The nanobody covers a mixed patch on a DUF6970 domain-containing protein from Xanthomonadales. Part of this surface is helical, offering aromatic side chains and an arginine. The rest is strands and loops, where hydrophobic residues sit among polar and charged ones.

Target sequence: MKAATIALALLATLATSGAACATKVQATAPWLDQLVARFQAEAVANPPRRILRYRYRGQTVYYVPPSCCDQPGILYDEAGTQVCEPDGGISGRGDGRCTDFHEQRSAESLIWSDSRSR

Starting nanobody: EVQLVESGGGLVQPGGSLRLSCAASGFSFYLFGNIGWVRRAPGKGEELVARINTLFGTTSYADSVKGRFTISADISKNTAYLQMNSLRVEDTAVYYCARLGRDLRRGKPYPDYWGQGTLVTVSS

A model of the two together, with the target as the first chain:
């Protein structure tokens, strides 16, 4: 005689979730996800797109390097508001509003890079 | 060089509609799309009536124009628009397209480049 044993184990131990300090970072992260989605929806750039994070002038900023040729780089604040074009463009000097960015930036971190190849 | 060129102004009767256009060059709305419309009427100073961030698709409006004006952008044409409906005499002004940047030393976005303006006259 073959006996079928039904194991009854319904112990939901979903006791505690103690996430404390991520709220402000998560509030600023959705705009980064939207920027990544925009880049992924287009053909891969040459060079491929990157998003890097820095400290600059006492604040956290995000940098998108120039993609090609006469395109400028873009600097965003932590909320995703455009700050300046620190480099690139026809002159190579961006829009003139953050000319010291590459000299004064620190704490570089790669946030995202487009991994697609041609 | 960053340039913003407004068009579409003119004379219209109260209750009428106009659509303003702002063609941008020297930068791309694809990555720098914080654009606003500012109007200047005699004796009233400058008013930011509408703004759009094309990265998030978010918009905001001055209370004086909410429900009547709509800002939009066409990224592929690098052009922003202001649809103005139910126009009133008090909407008479020169309307400027502006790129809104953030100076890290300031707490709020501010216009860093302006167009030449286009005149809107609302009169019967």
């Amino acid at each position: 005689m073959k006996a079928a044993t039904i194991a009854l184990a319904l112990l939901a131990t979903l006791a505690t979730s103690g996430a404390a300090c991520a709220t402000k970072v998560q509030a600023t992260a959705p705009w980064l996800d939207q920027l990544v989605a925009r880049f992924q929806a287009e053909a891969v750039a040459n060079p491929p797109r990157r998003i890097l994070r820095y400290r600059y002038r006492g604040q956290t900023v995000y940098y998108v390097p120039p993609s090609c040729c006469d395109q400028p780089g873009i600097l965003y604040d932590e909320a995703g508001t455009q700050v300046c074009e620190p480099d690139g463009g026809i002159s190579g000097r961006g829009d003139g509003r953050c000319t010291d960015f590459h000299e004064q930036r620190s704490a570089e971190s790669l946030i995202w890079s487009d991994s697609r190849s041609r | 060089e960053v340039q913003l060129v407004e068009s579409g102004g003119g004379l219209v009767q109260p209750g009428g509609s106009l659509r303003l256009s702002c063609a941008a060059s020297g930068f791309s709305f694809y990555l720098f799309g914080n654009i606003g419309w500012v109007r200047r009427a005699p004796g009233k100073g400058e008013e930011l009536v509408a703004r759009i961030n094309t990265l998030f698709g978010t918009t905001s409006y001055a209370d004086s124009v909410k429900g009547r004006f709509t800002i939009s952008a066409d990224i592929s044409k690098n052009t922003a628009y202001l649809q103005m409906n139910s126009l009133r005499v008090e909407d008479t002004a020169v309307y400027y397209c502006a790129r809104l940047g953030r100076d890290l030393r300031r707490g709020k976005p501010y216009p860093d480049y302006w167009g030449q303006g286009t005149l809107v006259t609302v009169s019967s």

All structures and binding effects here are predictions from modelled interfaces, not measurements. Residues are numbered sequentially along each chain, without an antibody numbering scheme.

In the starting model, the binder's CDR1 loop spans target residues from R38 and F39 to I74 and Q82. CDR2 lies against the target's helical W31, Q34 and R38, while CDR3 reaches target Y56, D77, V83, E85 and R97. Each mutant is made from and compared with the parent, meaning the best design so far.

## R102H

Can histidine stand in for arginine in CDR3?

Result: R102H is a poorer predicted binder. R102 forms a salt bridge with target D77 and a backbone-to-backbone hydrogen bond with target Q82. The mutant has no reliable modelled placement, but histidine, shorter and mostly neutral, probably cannot maintain the bridge.

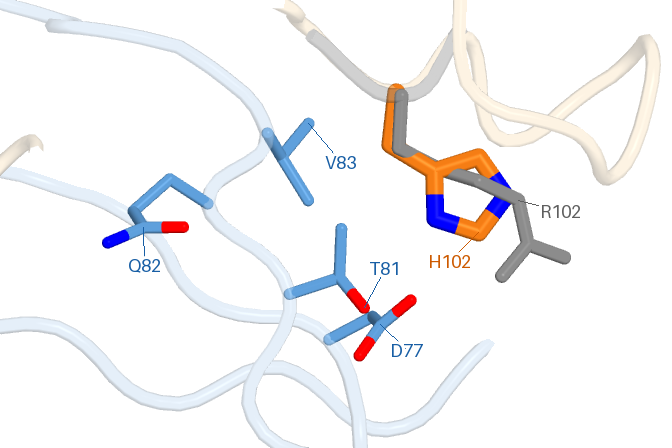
R102H near target D77, T81, Q82 and V83, with the old side chain gray, the new one orange and target residues blue. Dashes in these pictures mark polar contacts in a single prediction; some don't hold up in repeat predictions, and the text doesn't count them.

## L31G

What happens when CDR1's leucine loses its side chain?

Result: Predicted affinity falls sharply with L31G. The leucine rests against target F39 and I74, and its backbone hydrogen-bonds to target Y76 and Q82. The mutant's docking is uncertain; glycine likely empties a hydrophobic space and loosens the loop.

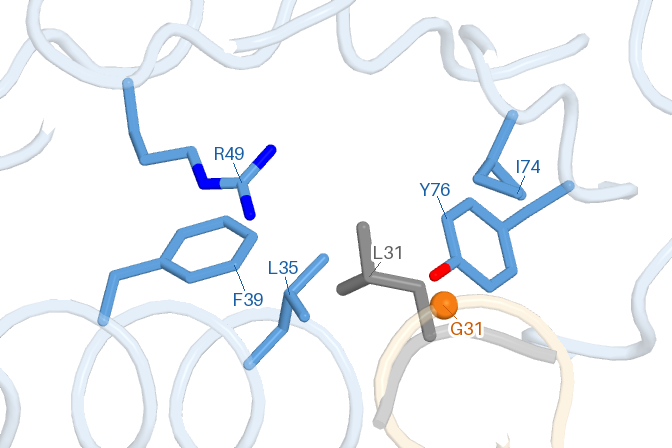
L31G overlaid on the parent's pose, near target F39, I74 and Y76.

## R102Y

Does tyrosine suit binder position 102?

Result: R102Y comes out behind in the prediction. No dependable arrangement emerges for the complex. Tyrosine is long and can donate a hydrogen bond, but it lacks the positive charge that target D77 seems to favor.

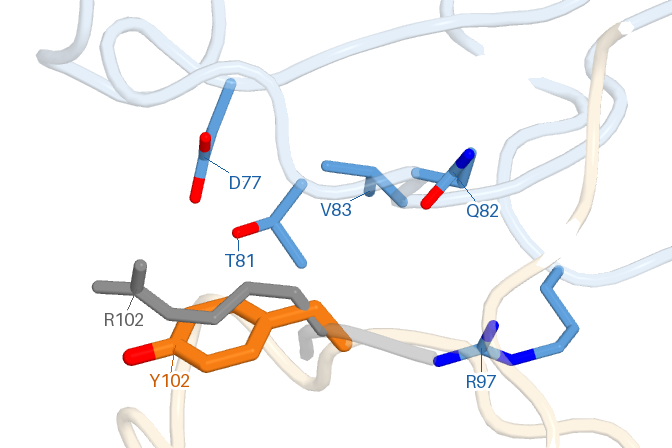
R102Y beside target D77, T81, Q82 and V83.

## R102P

How about proline at the same position?

Result: R102P is a far poorer predicted binder, and its placement is unresolved. Proline removes both the charge and the backbone NH, so it may disrupt the pairing with target Q82 as well as the bridge to target D77.

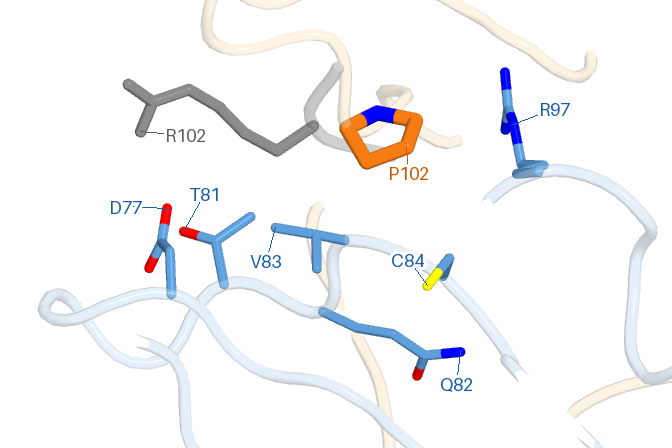
R102P with target D77, Q82 and V83 nearby.

## L55F

Is there a place for another aromatic ring in CDR2?

Result: L55F is expected to hurt binding. The parent's leucine lies against target R38. Phenylalanine may be too bulky there, though the mutant's model is too uncertain to show a clash.

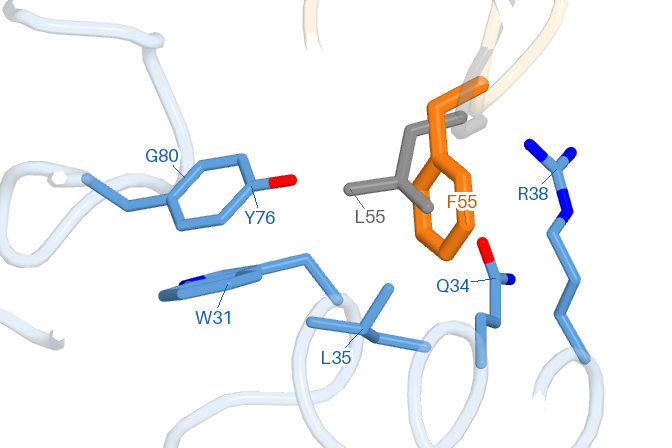
L55F among target W31, L35, R38 and Y76.

## Y30A

What does trimming CDR1's tyrosine to alanine do?

Result: Y30A scores far below the parent. Y30 contacts target R38, F39 and E42, and also hydrogen-bonds with that arginine. The mutant cannot be placed with confidence, plausibly because a methyl group covers so little of this surface.

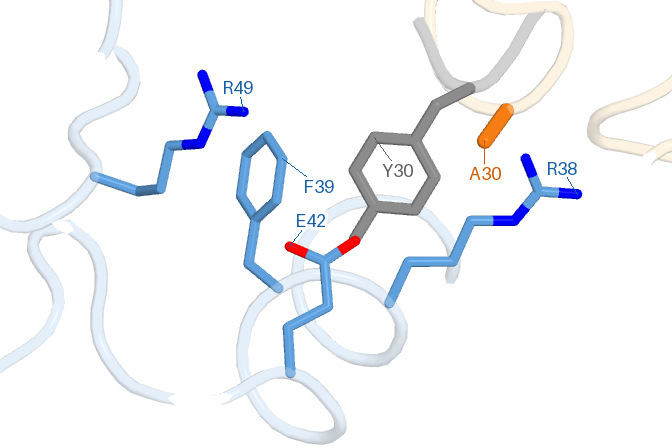
Y30A facing target R38, F39, E42 and R49.

## L31I

Are leucine and isoleucine interchangeable at binder position 31?

Result: Predicted affinity drops steeply with L31I, and no clear binding geometry emerges. Isoleucine is similarly hydrophobic but branches closer to the backbone. Together with L31G, this suggests that the site at target F39 and I74 depends on leucine's particular shape.

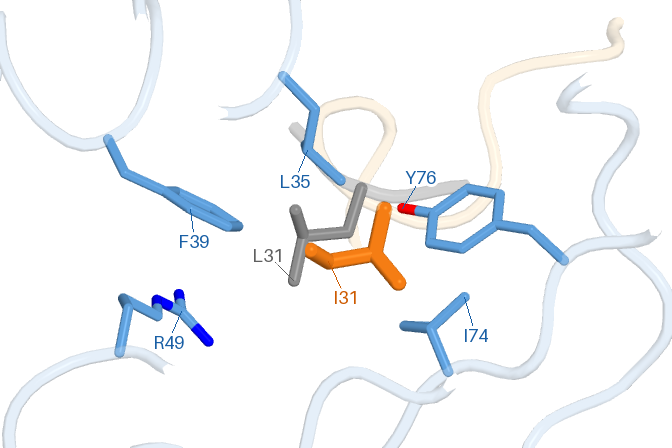
L31I superimposed on the parent's pose, beside target F39, I74 and Y76.

## P109L

What if a CDR3 proline becomes leucine?

Result: P109L is a better predicted binder and becomes the parent. Either residue only grazes target T81, so direct contact does not explain the gain. Elsewhere, binder F32 now meets target V83, and binder N53 hydrogen-bonds to target Q82. Removing proline may let the loops settle differently.

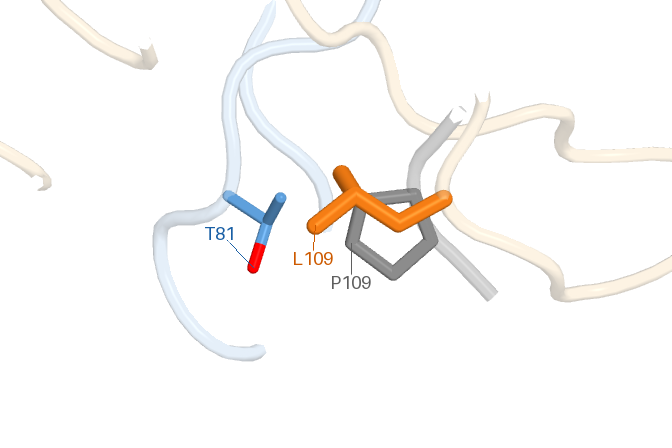
P109L next to target T81.

## G101H

How does histidine fare in place of a CDR3 glycine?

Result: Predicted affinity rises with G101H, which is carried forward alongside P109L. Glycine hardly reaches target Q82 and V83, whereas histidine hydrogen-bonds to the backbone of target V83 and leans on target R97. These additions apparently outweigh the loss of binder F32's contact with target V83 and binder Y113's hydrogen bond to target D95.

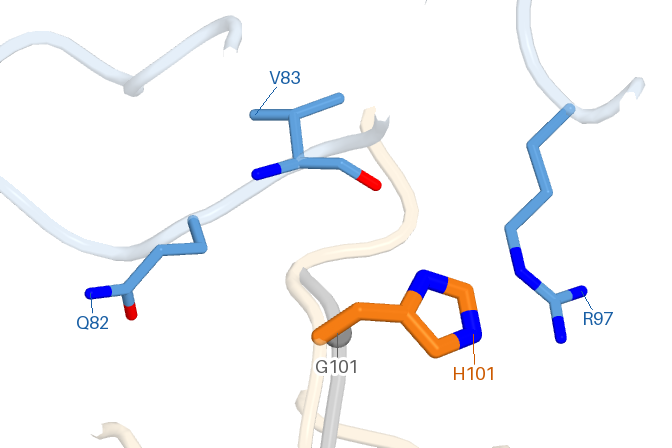
G101H beside target Q82, V83 and R97.

## R102Y with G101H/P109L

How does tyrosine at 102 behave in this altered CDR3?

Result: R102Y scores below the new parent. Tyrosine still touches target D77 and T81 and keeps the backbone bond to target Q82, but the salt bridge and the contact with target V83 disappear. This supports the idea that arginine's charge matters here.

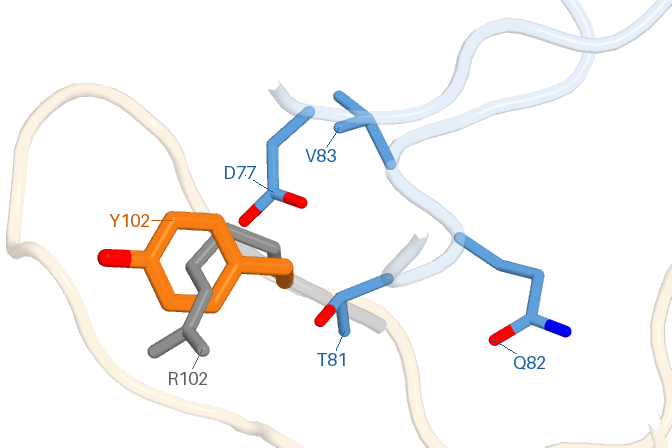
R102Y near target D77, T81, Q82 and V83.

## L104N

Can polar asparagine replace a similarly sized CDR3 leucine?

Result: L104N comes out far behind in the prediction. L104 nestles against target Y56, Q59 and V83, with a backbone hydrogen bond to that glutamine. The mutant yields no trustworthy pose; an amide is probably a poor match for this largely nonpolar patch.

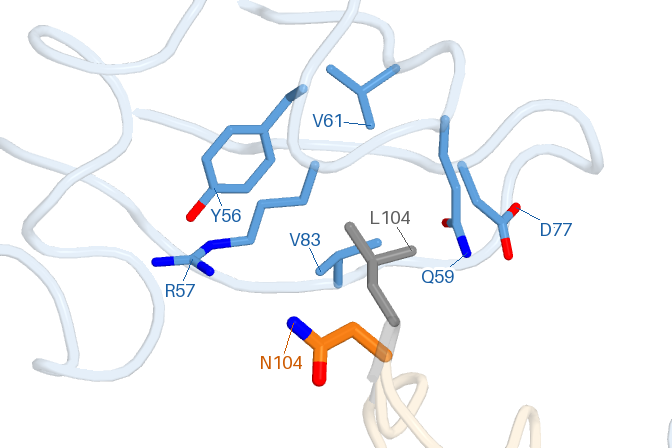
L104N among target Y56, Q59, V61 and V83.

## H101W

What does a larger ring do at binder position 101?

Result: Predicted affinity falls with H101W. Tryptophan still lies against target R97 but gives up the hydrogen bond to target V83. Binder R99 also loses its salt bridge to target E85, and binder F32 its contacts with target I74 and E85, suggesting that the bulk disturbs neighbors.

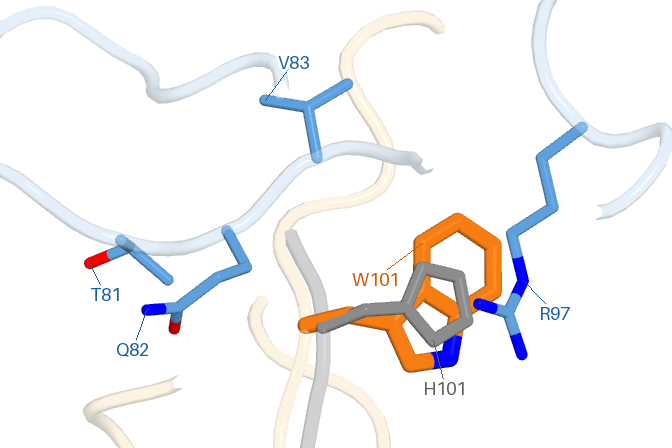
H101W with target T81, Q82, V83 and R97.

## R99N

What follows when CDR3's R99 becomes short, neutral asparagine?

Result: R99N is expected to hurt binding badly. Arginine pairs with target E85, while asparagine makes no lasting target contact. The binder shifts, and its L31 loses a backbone hydrogen bond to target Q82, so the salt bridge may help hold the overall orientation.

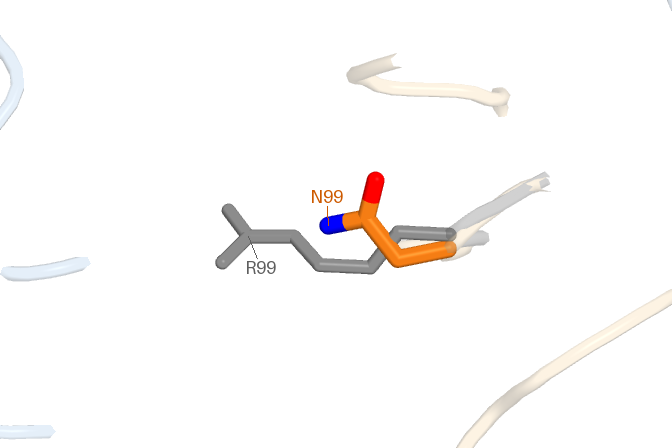
R99N, with the parent binder laid onto the new pose.

## F56S

How does small, polar serine compare with phenylalanine in CDR2?

Result: F56S comes out ahead in the prediction and joins G101H/P109L in the parent. Phenylalanine presses on target W31 and Q34; serine just brushes target W31 and A79. Binder F32 gains contact with target P72, and binder N34 with target T81. Meanwhile, binder Y30 loses its backbone bond to target R38, and binder R102 its contact with target V83. This trade does not clearly explain the gain.

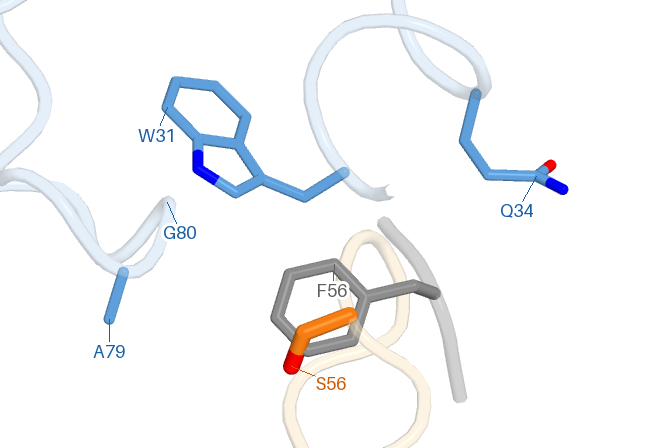
F56S near target W31, Q34, A79 and G80.

## G33P

What is the effect of stiffening CDR1 with proline?

Result: G33P is a much poorer predicted binder, with no convincing docked structure. Glycine only skims target Q82, so lost contact explains little. Proline may forbid a backbone shape that positions the binder's neighboring L31 and F32.

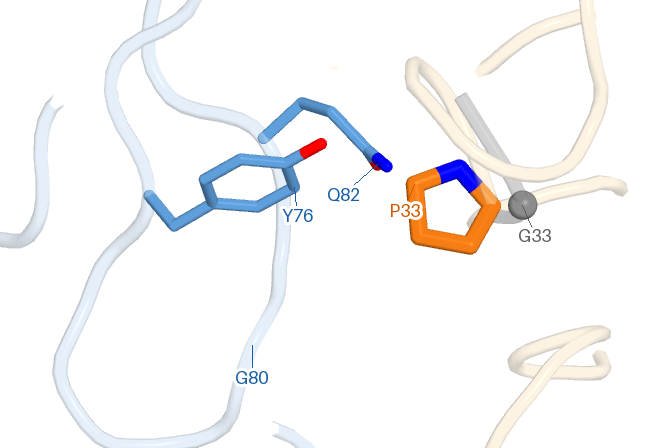
G33P placed on the parent's pose, near target Y76, G80 and Q82.

## T54Y

What comes of exchanging CDR2's T54 for tyrosine?

Result: T54Y scores about level with the parent and is not kept. Threonine bonds to target R38 through its backbone, while tyrosine both hydrogen-bonds to that arginine and lies against it. The arrangements appear roughly equivalent.

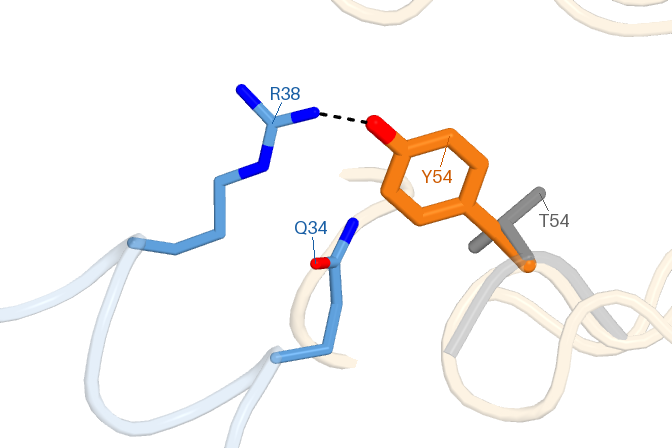
T54Y beside target Q34 and R38.

## L100I

Does side-chain branching matter at CDR3 position 100?

Result: Predicted affinity is essentially unchanged with L100I, and the parent stays. Leucine makes only glancing contact with target Q82, as does isoleucine with target T81 and Q82. Unlike binder position 31, this one seems to have no snug target fit to spoil.

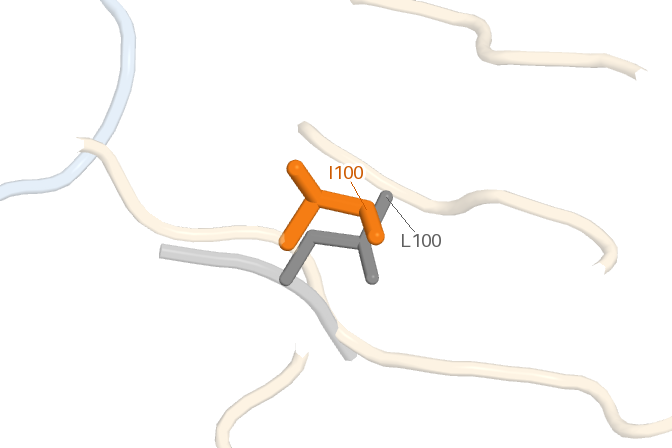
L100I, with no target residue close enough to draw.

## N53Y

Can tyrosine take over from asparagine in CDR2?

Result: N53Y is a poorer predicted binder. It trades a hydrogen bond to the backbone of target G80 for contact with target W31. Binder L55 loses target W31 and Y76 while picking up target Q34, so the new ring may be displacing it.

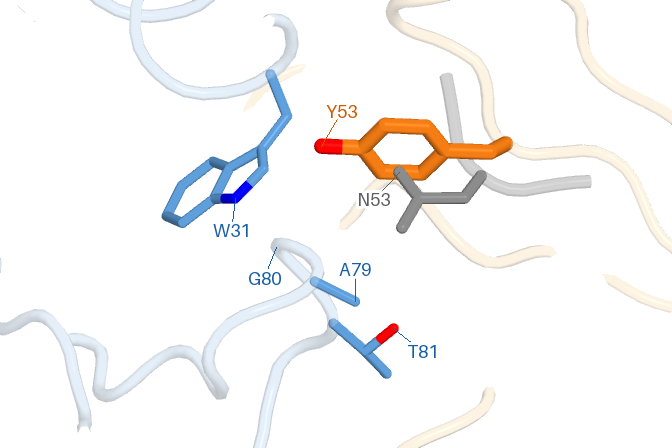
N53Y among target W31, A79, G80 and T81.

## What this target wants

The best design is F56S/G101H/P109L. It is a far better predicted binder than the start, and its modelled interface carries moderate confidence.

Final sequence: EVQLVESGGGLVQPGGSLRLSCAASGFSFYLFGNIGWVRRAPGKGEELVARINTLSGTTSYADSVKGRFTISADISKNTAYLQMNSLRVEDTAVYYCARLHRDLRRGKLYPDYWGQGTLVTVSS

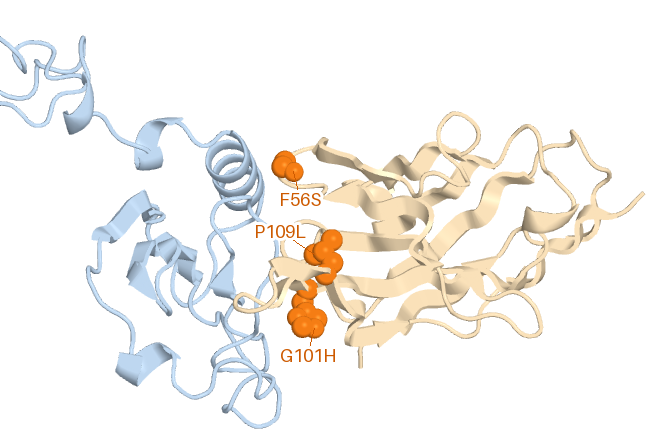
The final complex, with the target pale blue, the binder pale orange and the F56S/G101H/P109L side chains as orange spheres.

In CDR1, the predictions favor tyrosine at 30 against target R38 and E42, and leucine specifically at 31 against target F39 and I74. In CDR3, they favor arginines at 99 and 102 to pair with target E85 and D77, and hydrophobic leucine at 104 against target Y56 and V83. Histidine at 101 reaches target R97 and is preferred over both glycine and tryptophan.

CDR2 is generally predicted to do better with modest side chains: asparagine at 53, leucine at 55 and serine at 56 each beat an aromatic alternative, although 54 tolerates tyrosine. At the fringe of the interface, leucine is favored over proline at binder position 109.

The predictions argue against proline at binder positions 33 and 102, against neutralizing the arginines at 99 and 102, and against trimming Y30, reshaping L31 or making L104 polar.